Nanobody mutants against a DUF5339 domain-containing protein

The target is a DUF5339 domain-containing protein from Gammaproteobacteria.

Target sequence: MKPLLLSLLLLPAVAFANPTKMADDYCDTFKDISIKAYDTKEPAEKIAKDAVASLNAKKFDFAKLEATEAQFTEGTIEVVNSLRDAKAEIGSRAEFQEGLTQIVAACKIQLTSALEEQKK

Starting nanobody, numbered sequentially along the chain: QVQLVESGGGSVQPGESLRLSCQASGRTVSDLVMAWYRQAPGKQRELVARITFFDITKYGDSAWGRFTISRDNTRNTVYLQMTSLNVEDTAVYYCNGNLNALPISSERFQYWGRGTQVTVSS

Structure prediction before any mutation:
């Protein structure tokens, strides 16, 4: 009888899911940032602060993007301000939502691929 | 991998126009934040123009009012239309791409072309 059960395979589902989960967490946070920028008047600094808090709650590791919380914060403020400045050109709420869905899908694919390259 | 190839540079006289092209391969330009940077001799590299998600554009101070960035998804190409060129516009112009939707600019997640020379001289 084998003393070790193959249940000890340590199915490390853990390792292969990290790039996809990181990309999902980041790109879904970008989605939420964009919705808040379009739909509300919240200060850009508050939107950025809440986004950082959300990512920290998910144990997101900014170092994997070769970045800091401060750089993410500054970039988020720029995204919010730019989106609001262009709101009329973006069009209706439905056009915004349709475009955002496509941008977020591309974000997940691109970032997953880039993070997978990191493992080499 | 993304490759970016610039073209359209050359020598022109003050007041003339040029259109630079940046053709991408490996990824679709609509999936990237695309930009033009330039570096003149003895100066730091500076942003000329950026086109982001929703085709939102931003221009550097030196380009405002004279240059236009645009994107042609069918040709997988980004353009920089330059008008009213002057000698201070002489520089190497670089195409740059970042992962779409990322507000973070790190070398690892950027793609650079080799550059194209623009020379404006009387």
């Amino acid at each position: 009888m084998k003393p070790l059960l193959l249940s000890l395979l340590l199915l490390p589902a853990v390792a292969f899911a990290n790039p996809t989960k990181m990309a999902d967490d980041y790109c879904d946070t970008f989605k939420d940032i964009s919705i808040k920028a379009y739909d509300t008047k919240e200060p850009a600094e508050k939107i950025a602060k809440d986004a950082v808090a959300s990512l920290n709650a998910k144990k997101f590791d900014f170092a994997k993007l070769e970045a800091t919380e401060a750089q993410f914060t500054e970039g988020t403020i720029e995204v919010v301000n730019s989106l609001r400045d262009a709101k009329a050109e973006i069009g209706s709420r439905a056009e915004f939502q349709e475009g955002l869905t496509q941008i977020v899908a591309a974000c997940k694919i691109q970032l997953t691929s880039a993070l997978e390259e990191q493992k080499k | 991998q993304v490759q970016l190839v610039e073209s359209g540079g050359g020598s022109v006289q003050p007041g003339e126009s040029l259109r630079l092209s940046c053709q991408a391969s490996g990824r679709t330009v609509s999936d990237l934040v695309m930009a033009w940077y330039r570096q003149a001799p003895g100066k730091q590299r500076e942003l000329v123009a950026r086109i982001t998600f929703f085709d939102i554009t931003k221009y550097g101070d030196s380009a405002w009012g004279r240059f236009t960035i645009s994107r042609d998804n069918t040709r997988n190409t980004v353009y920089l239309q330059m008008t009213s060129l002057n000698v201070e516009d002489t520089a190497v112009y670089y195409c740059n791409g970042n992962l779409n939707a990322l507000p973070i600019s790190s070398e690892r997640f950027q793609y650079w072309g080799r550059g194209t020379q623009v020379t404006v001289s009387s």

Every structure and binding effect described here is a computed prediction, not a measurement.

The first mutant is R27K, in CDR1, and its predicted effect on binding is null. Arginine only grazes target Q110 and S113, while lysine rests against Q110. The two long, positive side chains seem interchangeable here, and the starting design remains the parent.

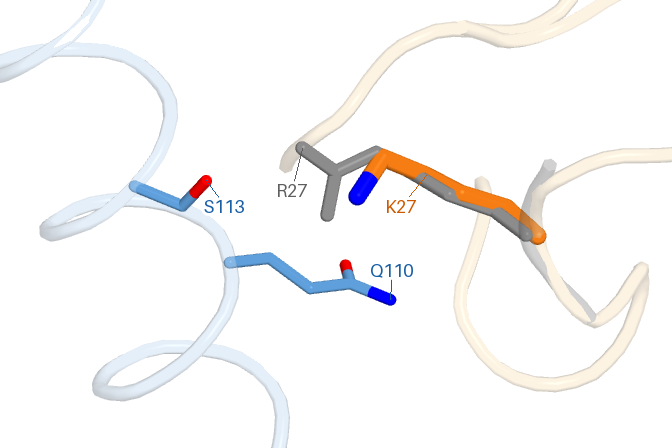
R27K beside target Q110 and S113, with the old side chain gray, the new one orange and target residues blue. These views use one predicted model apiece and draw its polar contacts as dashes; only those that persist from model to model count as bonds in the text.

Mutant S106K, in CDR3, gives a predicted affinity loss. Serine hydrogen-bonds to the backbone of target L65 and lies against E66, whereas lysine finds no lasting partner. Binder S105 takes over the bond to L65, and the backbone of binder L102 gains one to target Y26, but these apparently do not replace a small hydroxyl residue at 106. Serine stays.

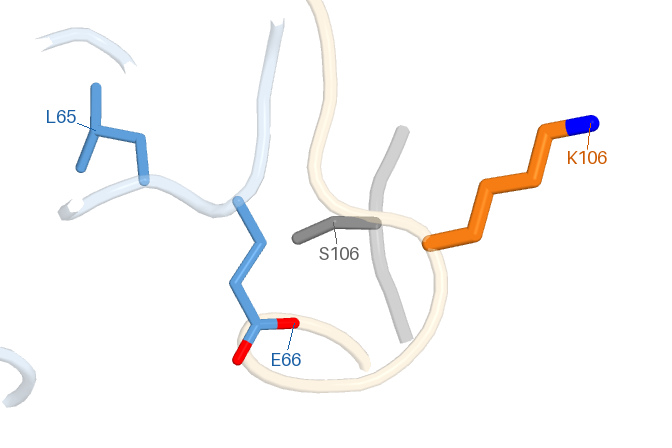
S106K with target L65 and E66.

As for P103L, in CDR3, the binder is predicted to bind better. Proline sits against target F72 and G75; leucine keeps F72 and trades G75 for Y26. A larger aliphatic side chain probably buries more surface between the two aromatic rings. This mutant becomes the parent.

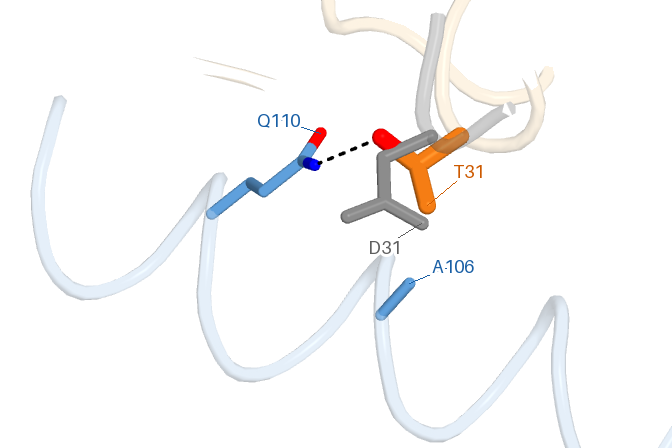
P103L among target residues including Y26, F72 and G75.

For L103Y, predicted affinity is down. Tyrosine leaves leucine's partners, target Y26 and F72, and lies on E78 and V79 instead. Its rigid, polar-tipped ring may fit less comfortably in this part of the interface. The parent keeps leucine.

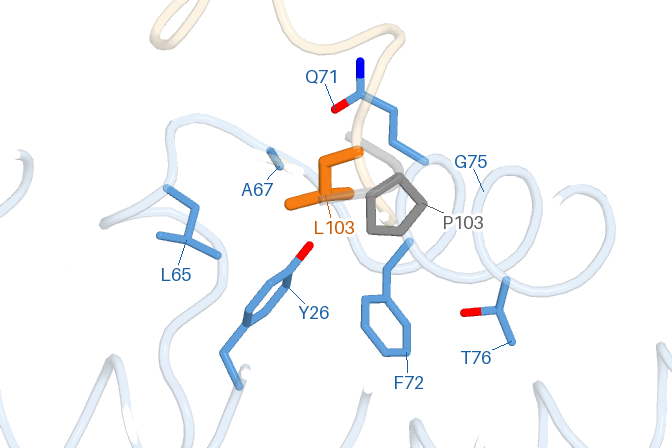

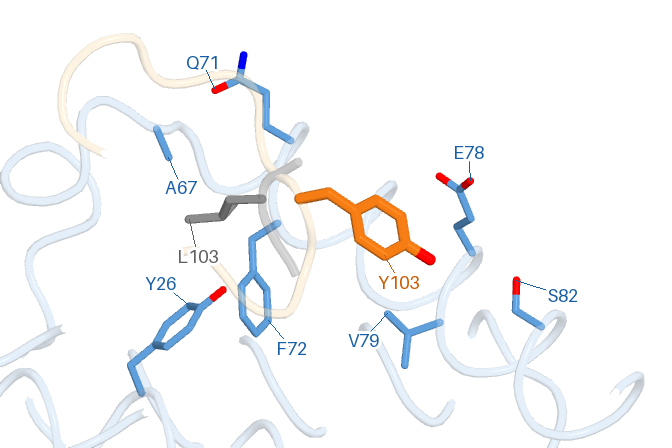

L103Y among target residues including Y26, F72, E78 and V79.

The predicted effect of F53G, in CDR2, is strongly unfavorable. Phenylalanine covers a hydrophobic patch formed by target F30, V79, L83 and I103, while glycine hardly reaches I103. Binder R27 also loses a hydrogen bond to target Q110. Uncovering the patch is the likely main cost, and F53 stays.

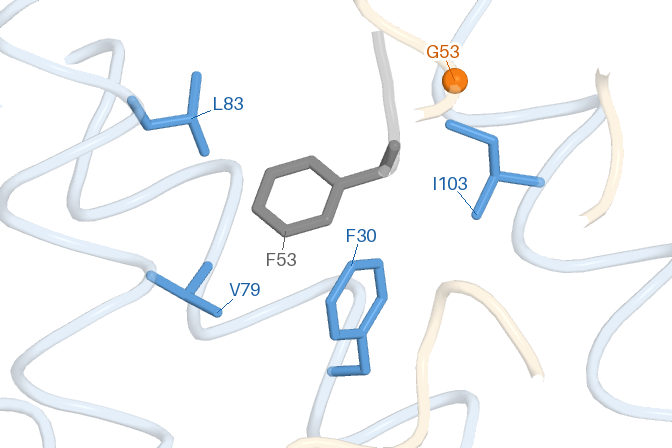
F53G with target F30, V79, L83 and I103.

Mutant R50T, also in CDR2, shows a predicted affinity loss. Arginine forms a salt bridge with target E78 in the starting design, though it only brushes E78 in this parent. Threonine makes no persistent contact, and binder A101 comes away from target F30. Losing a positive charge near the glutamate may matter even without close contact. R50 is retained.

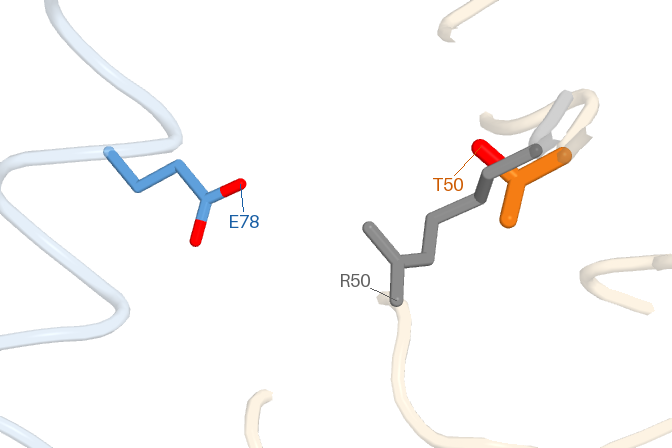
R50T with target E78.

As for K58L in CDR2 combined with I104V and R108K in CDR3, the binder is expected to bind worse. Leucine gives up the salt bridge from K58 to target E78. Valine settles on target A67 and F72, where isoleucine had no stable contact. Lysine at 108 still lies against target E66 and Q118 but lacks arginine's salt bridge to E66, and binder D31 loses contact with target A106. The two missing salt bridges are a plausible cause, but no single mutation can be blamed. None is kept.

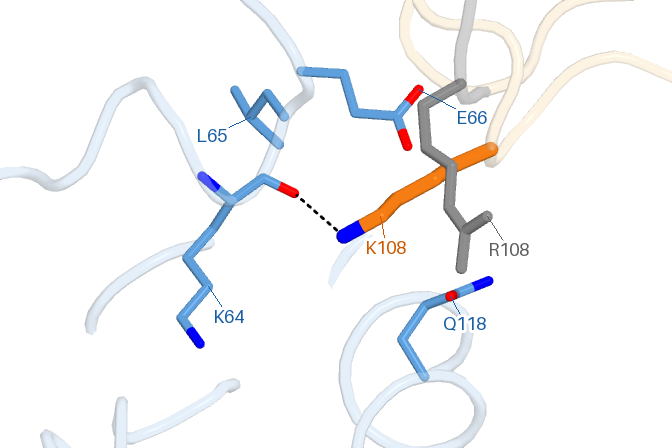
R108K with target K64, L65, E66 and Q118.

The computed effect of F54L, in CDR2, is strongly unfavorable. Phenylalanine spans target I90, F96, G99, L100 and I103, while leucine reaches only I90 and G99. Hydrophobicity alone seems insufficient, and this pocket probably needs the length and broad face of the ring. The parent is unchanged.

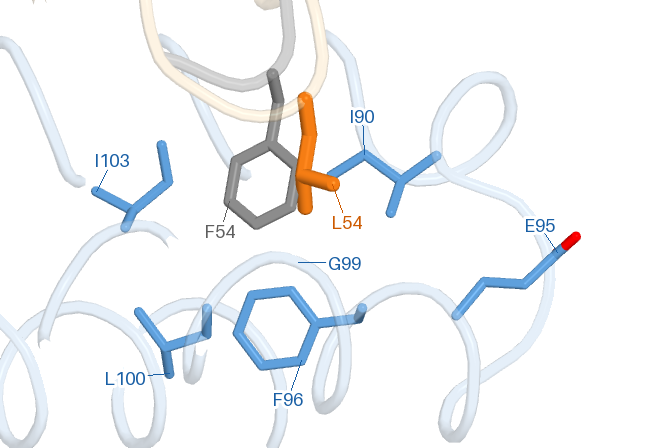
F54L among target residues including I90, F96, G99, L100 and I103.

Mutant L102W, in CDR3, brings a loss in predicted affinity. Leucine nestles among target Y26, F30, F72 and V79, and tryptophan holds only the first two. Binder A101 also loses target F30, and binder R27 its hydrogen bond to target Q110. The indole is probably too bulky to seat as leucine does, so L102 stays.

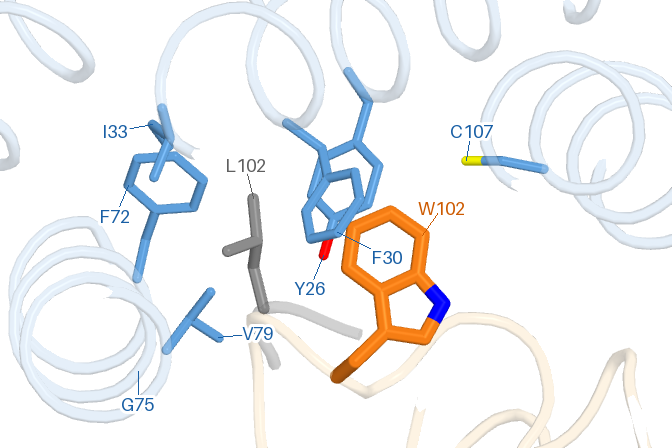
L102W among target residues including Y26, F30, F72 and V79.

As for A101P, in CDR3, the modelled binder ends up binding better. Proline keeps alanine's contact with target F30 and adds C107. Further along the loop, binder I104 meets target Q71, binder S106 meets target E66, and the backbone of binder E107 hydrogen-bonds to E66. The ring may both add nonpolar surface and steady a useful loop shape. This is the new parent.

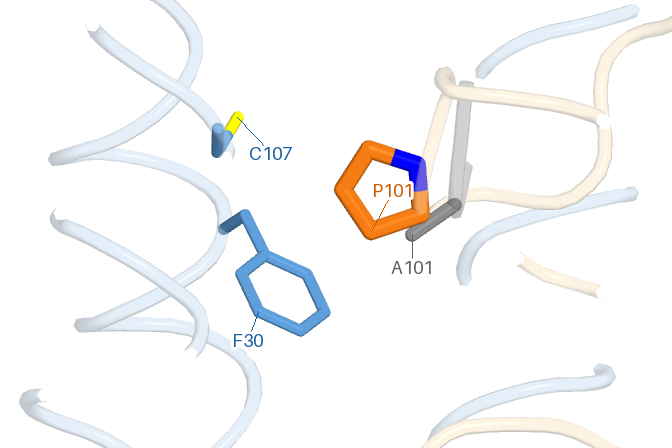
A101P with target F30 and C107.

For R108I, in CDR3, predicted affinity is down. Arginine lies against target E66 and Q118, holding E66 through both a salt bridge and a backbone hydrogen bond. Isoleucine touches target L65 and E66 without either bond, and binder E107 loses its backbone bond to E66 too. Nonpolar contact appears to be a poor substitute for this polar network. R108 stays.

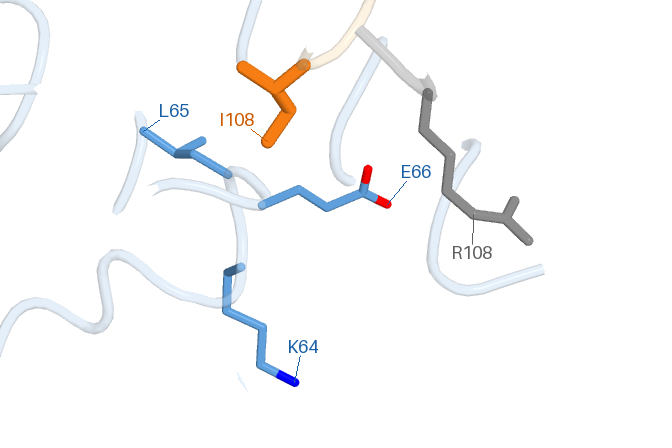
R108I with target K64, L65 and E66, the old binder laid onto the new pose.

The joint predicted effect of T52I in CDR2 with N100D and S105P in CDR3 is favorable. Neither T52 nor S105 has a lasting contact in the parent; now isoleucine grazes target S82 and proline rests on target Q71. Aspartate at 100 keeps asparagine's hydrogen bond and packing with target Y26. Binder F53 and F54 both gain contact with target L83, while binder E107 loses its backbone bond to target E66. Closer CDR2 packing and a stiffer CDR3 could each contribute, but the mutations cannot be separated. All three pass into the parent.

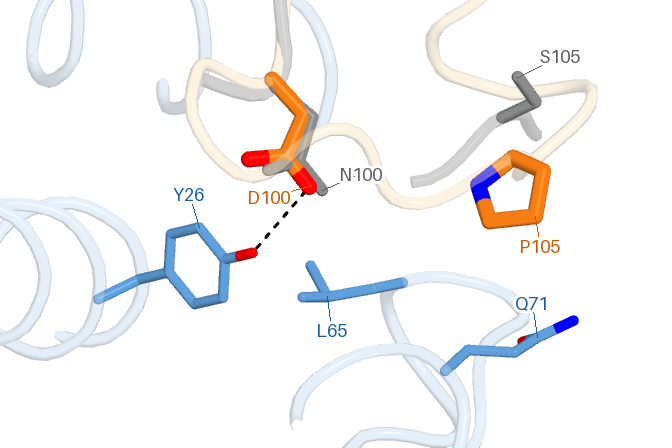
N100D and S105P with target Y26, L65 and Q71.

Mutant S106T, in CDR3, comes out at parity in predicted affinity. Threonine preserves the hydrogen bond to the backbone of target L65 and adds packing against L65 and E66. Elsewhere, binder I104 and P105 lose target Y26 and Q71 respectively, and binder D31 exchanges packing for a backbone hydrogen bond to target Q110. Either small hydroxyl residue seems to serve, and the parent keeps serine.

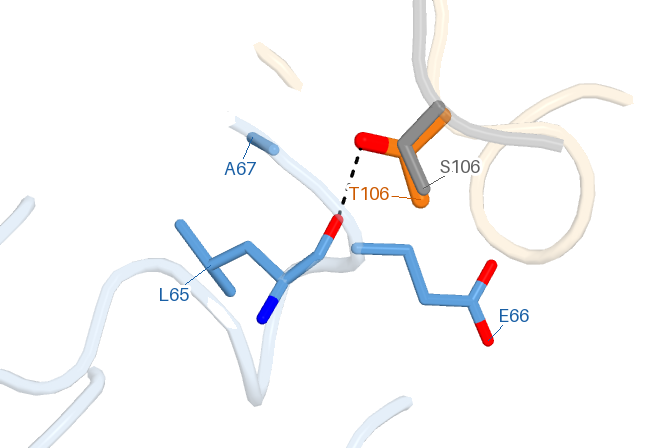
S106T with target L65, E66 and A67.

As for P101I, the binder is predicted to bind about as well as before. Isoleucine touches target F30 and C107 just as proline does, though binder R27 loses its packing against target Q110. This suggests that the earlier gain over alanine owes more to filling nonpolar space than to proline's rigidity. P101 remains.

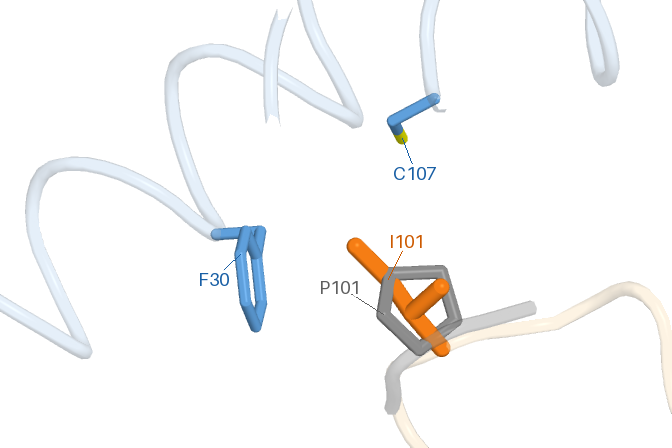
P101I with target F30 and C107.

For D100E, predicted affinity is flat. The longer glutamate keeps the hydrogen bond to target Y26 but no longer lies against that residue. The bond may be the more important of the two interactions. The parent keeps aspartate.

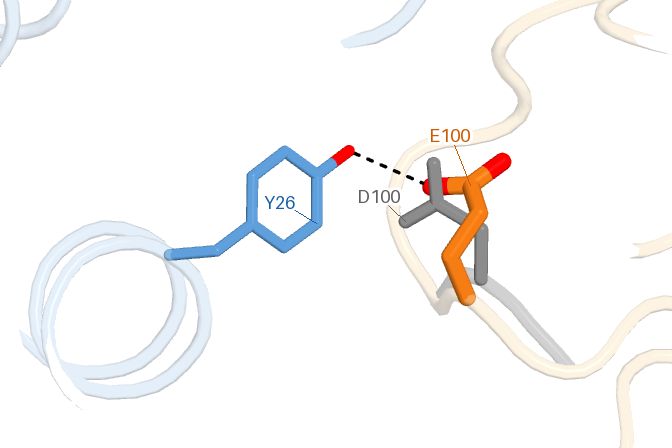
D100E with target Y26.

The predicted effect of F53S, in CDR2, is unfavorable. Of the ring's partners, target F30, V79, L83 and I103, serine retains only I103. A small polar side chain presumably leaves most of the hydrophobic patch unfilled. F53 stays.

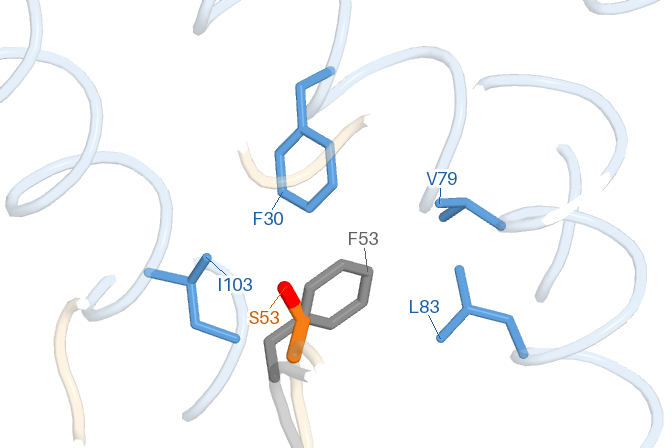
F53S with target F30, V79, L83 and I103.

The mutant combining R27Y, F53I and R108D, one in each CDR, gives predicted affinity parity. Tyrosine only skims target Q110, where arginine packed and hydrogen-bonded. Isoleucine holds target F30, L83 and I103 but misses V79. In this parent, R108 bonds to the backbone of target K64, A114 and L115; aspartate gives up those bonds and makes one from its own backbone to target E66, bringing two negative charges close together.

Around these mutations, binder D31 shifts from target Q110 to I103, and binder L32 gains target A106 and Q110. Binder K58 loses its salt bridge to target E78, and binder L102 loses target I33. The new CDR1 contacts may offset some losses, but the contacts do not fully explain the even result, and none of the three mutations is shown to be harmless alone. The parent stands.

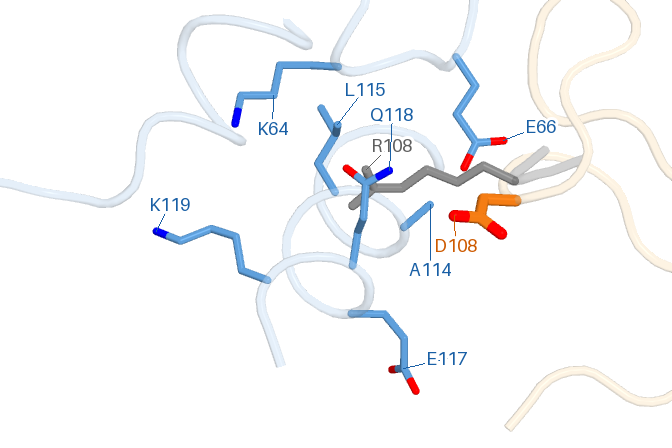
R108D among target residues including K64, E66, A114 and L115.

The best design carries T52I, N100D, A101P, P103L and S105P. It is predicted to bind far better than the starting nanobody, and its interface is modelled with confidence.

Final sequence: QVQLVESGGGSVQPGESLRLSCQASGRTVSDLVMAWYRQAPGKQRELVARIIFFDITKYGDSAWGRFTISRDNTRNTVYLQMTSLNVEDTAVYYCNGNLDPLLIPSERFQYWGRGTQVTVSS

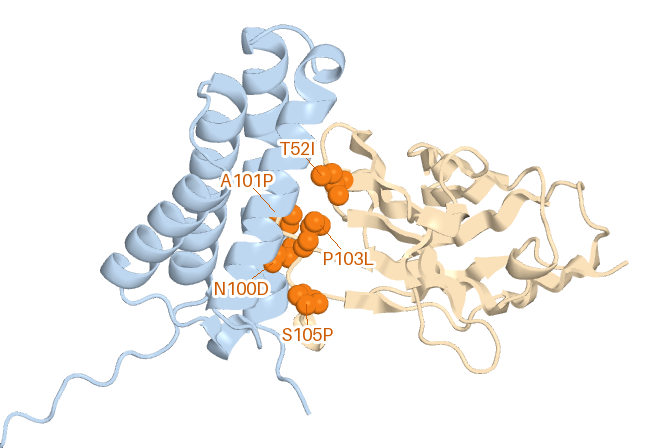
The whole final complex, with the target pale blue, the binder pale orange and side chains that differ from the start as orange spheres.

The predictions favor a binder that covers the nonpolar surface of this target's helices with two loops. In CDR2, position 54 prefers phenylalanine to leucine for the pocket around target I90, F96, L100 and I103. Position 53 needs a substantial hydrophobic side chain against target F30, L83 and I103, with phenylalanine best supported and isoleucine tolerated in one combination. In CDR3, proline or isoleucine at 101 reaches target F30 and C107, and leucine suits both 102 and 103. L103 lies on target E78 and V79 in the final model, much as the less favorable tyrosine did, so its advantage cannot be tied to one fixed set of partners.

Around this core, the predictions favor a hydrogen-bonding side chain at 100 for target Y26, serine or threonine at 106 for the backbone of target L65, and arginine at 50 near target E78. K58 also pairs with E78, though its own contribution is not isolated. Arginine is the best-supported choice at 108, beside target E66, and I52, D100 and P105 are favored as a set. The changes to avoid are shrinking 53 or 54 so that hydrophobic surface is left uncovered, placing bulky aromatics at 102 or 103, putting lysine at 106, and trading the arginines at 50 or 108 for shorter, uncharged side chains.